# Sequence edits in a minibinder against a Streptomyces CdiI domain protein

The target is a CdiI immunity protein domain-containing protein from Streptomyces.

Target sequence: MAENVQADPRFRNFFRAYLDLERGYENTGHLRRTLWSFRESYVALIRSGFEQIMSDGDFGIAEYERLTDIEFPDRETLHAYLRDMYDYLFGDAPEQPMPPG

Starting binder: GEEEEREAIEEIRRILPEIAEAIRRLRRGLDDPNVALLIIAAMIRQANLIVEKYVEDDRVYARLTAEINRDLRQRKVLRRRVEAEEERRRRRRR

Predicted starting complex, target first:
């Protein structure tokens, strides 16, 4: 049975703790290292949650703002940012993306 | 393992009252507000790192993160208040 990873408390806490208004605009380049310092099961959960968002497209700007206090102008801009974040955290992208504004 | 998780829970439970006290002091105007906000953020970050690294029990995780997230929300409210007061002061001084 497929779990709704987007609703998982540990997935949601990733956004509150590391991608919120105070952290999401940091240009430190350390978030990938921080994430991969956690347990493998947590890293897998975060990866799976991003993949689910990119596949389903259901994660909206209102929900993101509730978690992070960051306003995105539309879903397409939010999902482009989340795709870039996925590429940074799990792929080859060298720089942590910045949210708009 | 289980011993590390138990130690982590104890550490978070020591941190939480310190966050609460720092918030209380900030709300009452007893500390430099910008310094207090930085210290509270650092303690919240430490608690989040510990809970994510060591707390495997989902019920314990949910309870601890609910407390941490309540403190985070209170800090955000207080930060907005500090920013608004600084903006008003800047407008008056020029």

All structures and binding outcomes described here are computed predictions, not measurements.

1. The A41Q/L72S mutant looks, in prediction, neither better nor worse than the starting design, which remains the incumbent. On binder helix 2, Ala41 grazes target Glu22 and Arg23, whereas glutamine grazes only Glu22. On helix 3, serine gives up Leu72's marginal contact with target Arg16 and Asp20, and binder Lys76 stops resting against target Asp69. These contacts appear to contribute little.

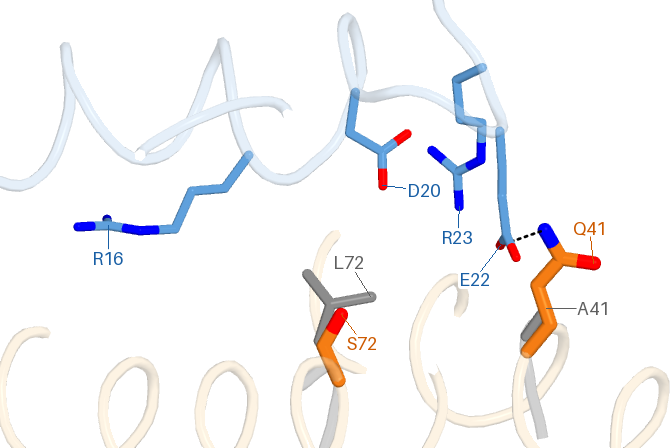
A41Q/L72S near target Arg16, Asp20, Glu22 and Arg23, with old side chains gray, new ones orange and target residues blue. Throughout, dashed lines are the polar contacts of just the one model drawn; the text counts only contacts that most of the models share.

2. The D57S/D58S mutant's predicted affinity sinks below the incumbent's. Binder Asp58, on helix 3, forms a salt bridge with target Arg10, which the loop residue Asp57 only brushes. With two serines the binder cannot be placed reliably, plausibly because negative charge beside that arginine is lost.

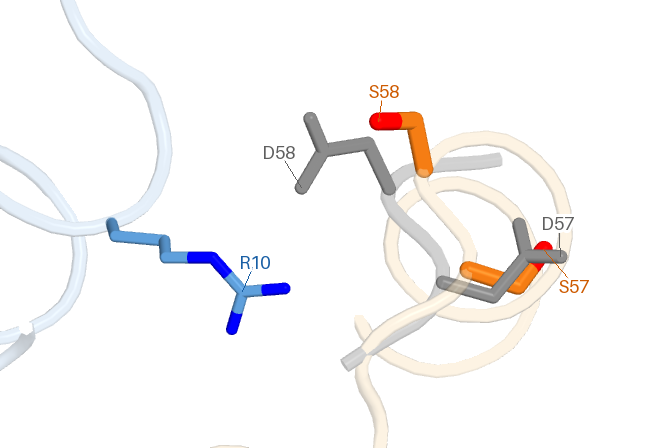
D57S/D58S beside target Arg10.

3. The A41Q/E52Y/D58E/K76R edits are predicted to compromise affinity severely. In the incumbent, Glu52 on helix 2 lies against target Phe38 and Tyr42 and joins Asp58 in pairing with target Arg10, while Lys76 pairs with target Asp20 and Asp69. No dependable complex emerges for the mutant. A bulky, neutral tyrosine may fit position 52 poorly, but its effect is not isolated.

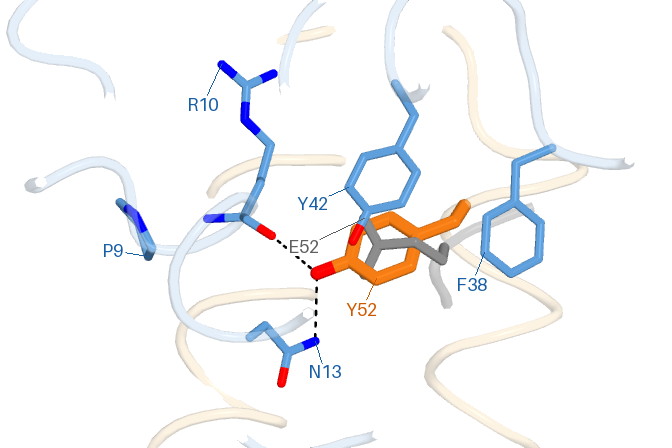
E52Y among target Arg10, Asn13, Phe38 and Tyr42.

4. The N48H/K53I/Y61W/N69S mutant is modelled as a far worse binder than the incumbent. Binder Asn48 and Asn69 both hydrogen-bond to target Asn13, Lys53 leans on target Phe38, and Tyr61 covers target Pro9 and Arg10. The replacements have no trustworthy placement, although changing both asparagines could disturb the polar contacts around Asn13.

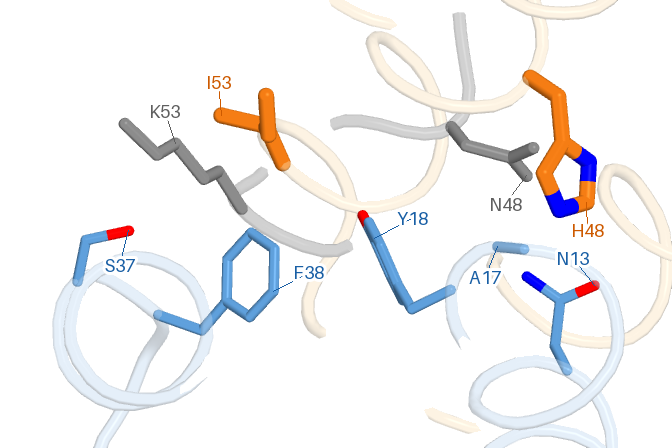
N48H/K53I laid onto the earlier design's pose, near target Asn13, Ala17 and Phe38.

5. The L30E/E52T/K53V/E56D mutant's computed affinity stays about level with the incumbent's, and the edits are not kept. Thr52 retains the packing against target Phe38 and Tyr42 but loses the Arg10 salt bridge. Val53 still meets Phe38 and adds a backbone hydrogen bond to target Arg39. In the binder's loop, Asp56 preserves the Arg39 salt bridge and gains a backbone hydrogen bond to Arg10, while position 30 makes no lasting contact. Gains and losses may cancel.

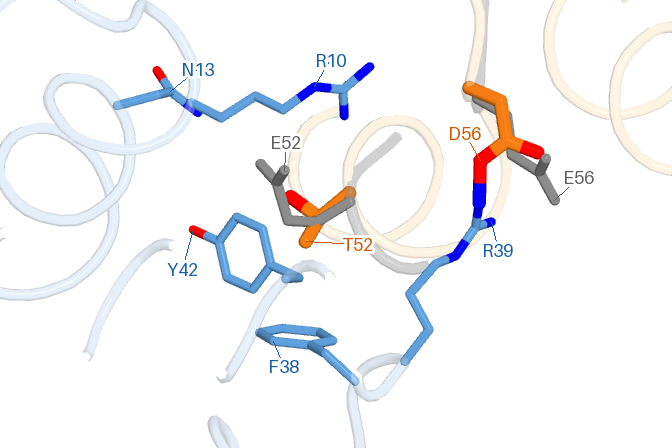
E52T/E56D with target Arg10, Phe38, Arg39 and Tyr42.

6. The K53E/E56K edits are expected to compromise affinity. They reverse the charges of binder Lys53, which touches target Phe38, and Glu56, which pairs with target Arg39. The mutant's binding mode is uncertain, but repulsion between the new lysine and Arg39 is a reasonable explanation.

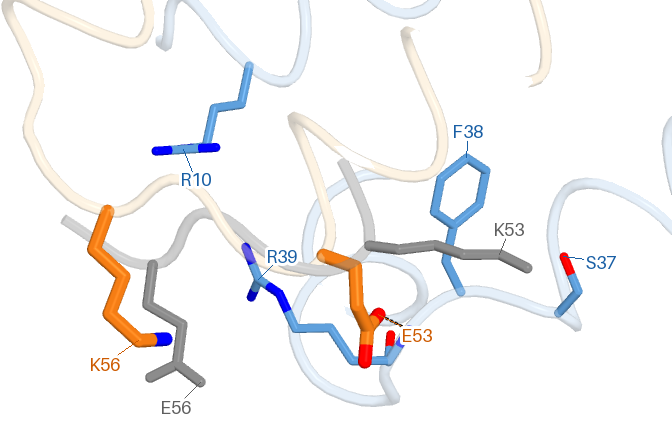
K53E/E56K near target Arg10, Phe38 and Arg39.

7. The I23L/L49I mutant looks like a better binder in prediction and becomes the incumbent. Position 23, on binder helix 1, has no steady target contact before or after. On helix 2, Ile49 keeps leucine's contact with target Phe38 but loses Tyr18. Elsewhere, binder Arg45 escapes the like charge of target Arg23 and hydrogen-bonds to Thr34, binder Lys53 reaches target Ser37, and binder Tyr61 hydrogen-bonds to target Asn13. The benefit may therefore be indirect, and neither edit can be credited alone.

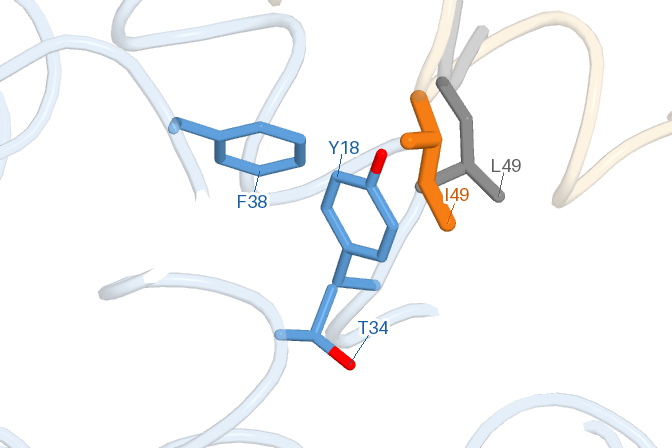
L49I beside target Tyr18, Thr34 and Phe38.

8. The I44N/N48L/E52F/L72Q mutant's modelled affinity falls far below the incumbent's. Binder Ile44 and Leu72 have little or no target contact, so suspicion falls on the other two edits. Leucine cannot reproduce Asn48's side-chain hydrogen bond to target Asn13, and phenylalanine replaces Glu52's charge with bulk beside target Arg10, Phe38 and Tyr42. No reliable structure is available to confirm this reading.

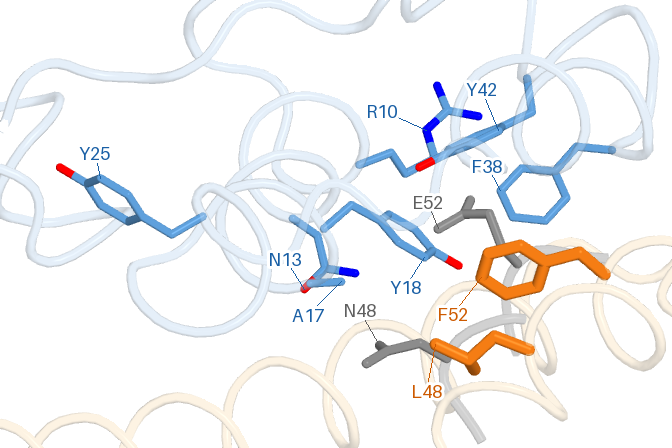
N48L/E52F among target Arg10, Asn13, Ala17, Phe38 and Tyr42.

9. The E52G/R79Q edits sharply reduce predicted affinity. Glycine removes the side chain that engages target Arg10, Phe38 and Tyr42, and may also destabilize helix 2. On helix 3, glutamine cannot replace Arg79's salt bridge with target Glu22. Either loss could explain why the mutant finds no convincing orientation.

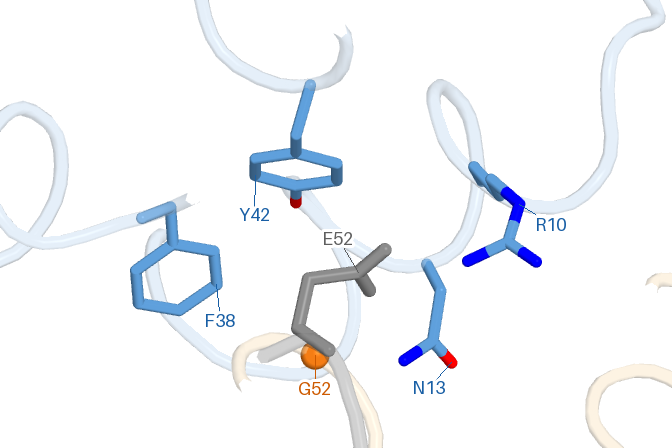
E52G with target Arg10, Asn13, Phe38 and Tyr42.

10. The A42W/T65Y mutant is predicted to be a much poorer binder than the incumbent. Ala42 on helix 2 skims target Tyr25, and Thr65 on helix 3 sits against target Asn13. Large aromatic rings may not fit where these small residues lie, although the mutant complex is too uncertain to show a clash.

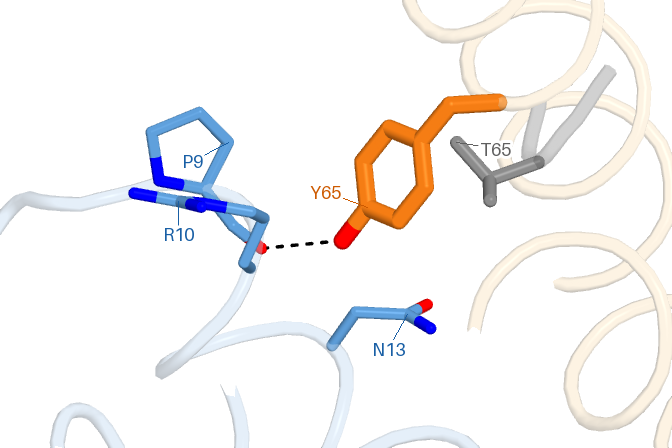
T65Y near target Pro9, Arg10 and Asn13.

11. The I49L/E52D mutant's computed affinity rises above the incumbent's, and it is carried forward. The restored Leu49 again touches target Tyr18 as well as Phe38. Asp52 gives up glutamate's links to target Arg10 and Arg39, keeps Phe38 and Tyr42, and both packs against and hydrogen-bonds to Tyr18. Binder Asn48 adds a backbone hydrogen bond to the same tyrosine. Engaging Tyr18 seems to outweigh further lost salt bridges, to target Arg39 and Asp20, and binder Arg45's return from target Thr34 toward Arg23.

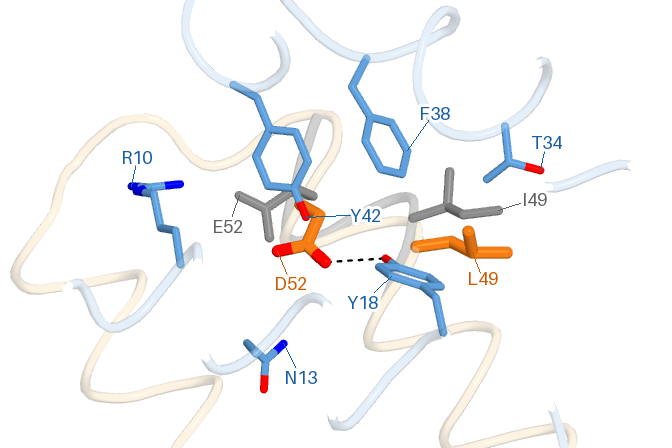
I49L/E52D among target Arg10, Tyr18, Phe38 and Tyr42.

12. The R45L/Y61F edits are expected to weaken binding greatly. Arg45 on helix 2 packs against target Arg23 despite their shared charge, and Tyr61 on helix 3 rests on target Arg10. Leucine should relieve the repulsion, yet the mutant cannot be positioned with confidence. The arginine's reach, the tyrosine's hydroxyl or both may matter.

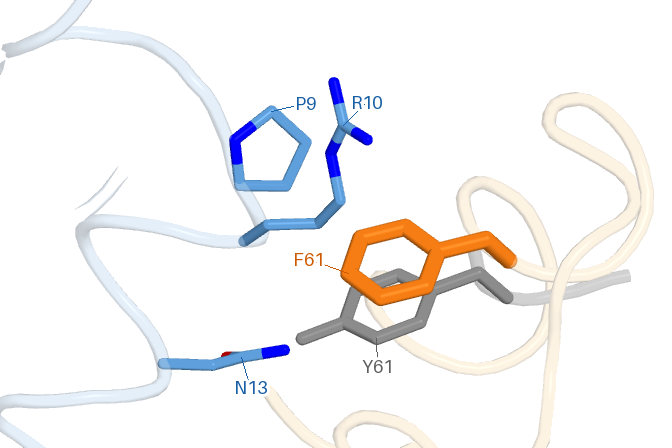
Y61F beside target Pro9, Arg10 and Asn13.

13. The R45F/K53Q mutant looks far worse than the incumbent in prediction. Besides Arg45's contact with target Arg23, the edits affect binder Lys53, which meets target Phe38 and has a backbone hydrogen bond to Arg39. The new contacts are unresolved. Together with the preceding mutant, this suggests, without proving, that hydrophobic residues suit position 45 poorly.

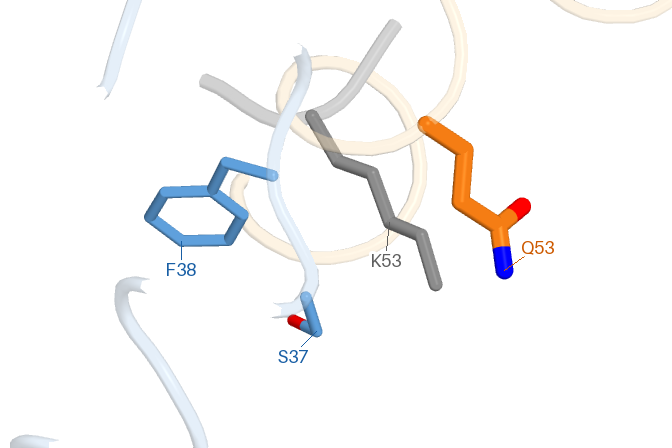
K53Q laid onto the earlier design's pose, beside target Ser37 and Phe38.

14. The E56A/Y61F mutant's predicted affinity drops far below the incumbent's. Ala56 keeps the backbone hydrogen bond to target Arg10 but loses contact with Arg39, while Phe61 still covers Arg10 and also touches target Pro9. Removing an acid near Arg39 may contribute, but these modest contact changes do not explain so large a loss.

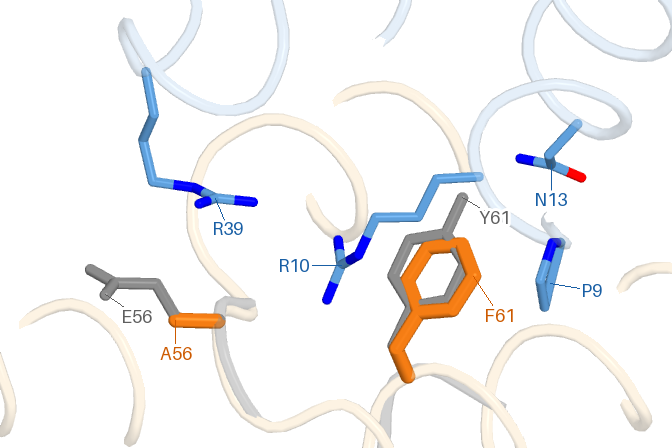
E56A/Y61F with target Pro9, Arg10 and Arg39.

15. The N48W/D52F edits heavily compromise modelled affinity. Binder Asn48 and Asp52 hydrogen-bond to target Asn13 and Tyr18 while fitting against Ala17, Phe38 and Tyr42. The aromatic replacements yield no credible complex, probably because they remove hydrogen bonds and crowd a site suited to short side chains.

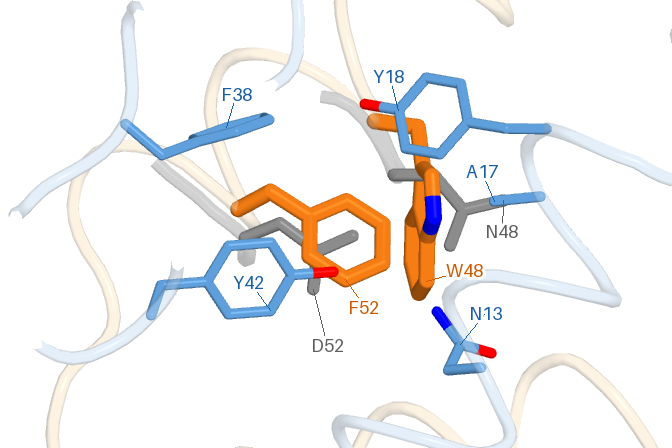
N48W/D52F among target Asn13, Ala17, Tyr18, Phe38 and Tyr42.

16. The A41D/K53E/E56D/A66E mutant is modelled as a better binder and replaces the incumbent. Asp41 gains a salt bridge with target Arg23, despite nearby Glu22. Glu53 keeps lysine's contacts and adds packing on target Arg39 and a hydrogen bond to its backbone. Asp56 restores the Arg39 salt bridge, while Glu66 makes no stable contact. Binder Asp52 gains a hydrogen bond to target Asn13 but loses packing on Tyr18. Charge complementarity plausibly explains the gain, and suggests that Lys56 was the liability in K53E/E56K, although the backgrounds differ.

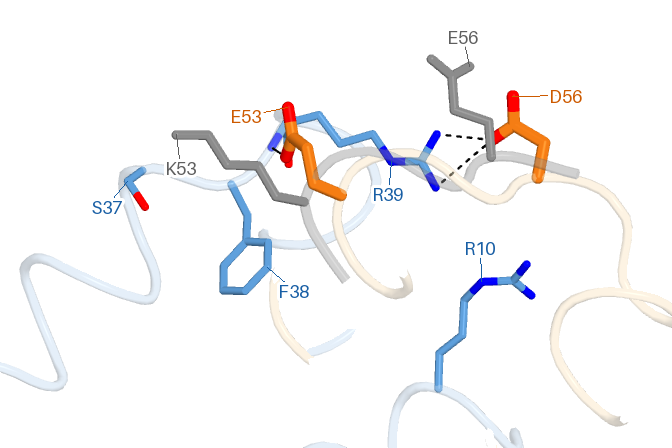
K53E/E56D near target Arg10, Phe38 and Arg39.

17. The N69W/L72F mutant's expected affinity sinks far below the incumbent's. On helix 3, Asn69 lies against target Arg16, and Leu72 lightly touches Arg16 and Asp20. The mutant has no well-defined placement, perhaps because this charged patch accommodates large rings poorly.

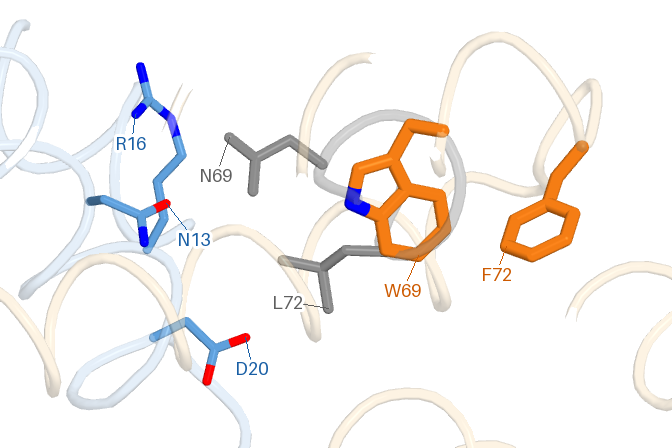
N69W/L72F laid onto the earlier design's pose, near target Asn13, Arg16 and Asp20.

The best design is mutant 16, which differs from the start by I23L/A41D/E52D/K53E/E56D/A66E. It is predicted to bind far better than the start, through a confidently modelled interface.

Final binder: GEEEEREAIEEIRRILPEIAEALRRLRRGLDDPNVALLIIDAMIRQANLIVDEYVDDDRVYARLTEEINRDLRQRKVLRRRVEAEEERRRRRRR

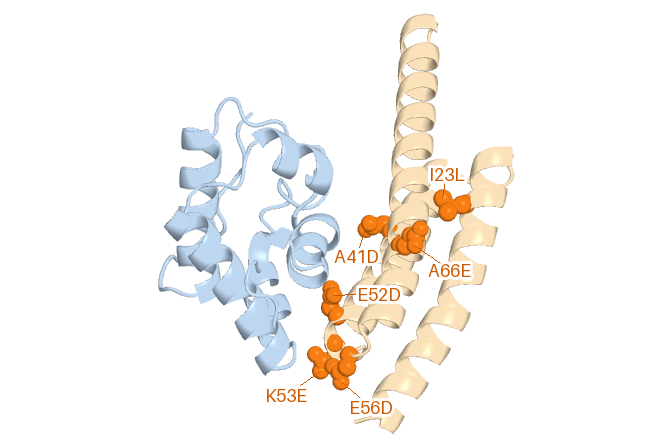
The final complex, with the target pale blue, the binder pale orange and side chains that differ from the start as orange spheres.

The predictions favor a binder whose helix 2 presents compact side chains to target Asn13, Tyr18, Phe38 and Tyr42: asparagine at 48, an aliphatic residue at 49, and aspartate at 52, which hydrogen-bonds to Asn13 and both tyrosines. Around this center they favor acids facing the target's arginines, with binder position 41 against Arg23, 53 and 56 against Arg39, and 58 against Arg10. On helix 3, the best design retains Tyr61 over target Pro9 and Arg10, Asn69 against target Arg16, and basic residues at 75, 76 and 79 opposite target Glu22 and Asp69.

The predictions disfavor aromatic residues at binder positions 48 and 52, glycine at 52, loss of the acid at 56 or 58, replacement of Arg45 or Tyr61, and large rings at 42, 65, 69 and 72. Because every mutant combines edits, these preferences for individual positions remain inferences.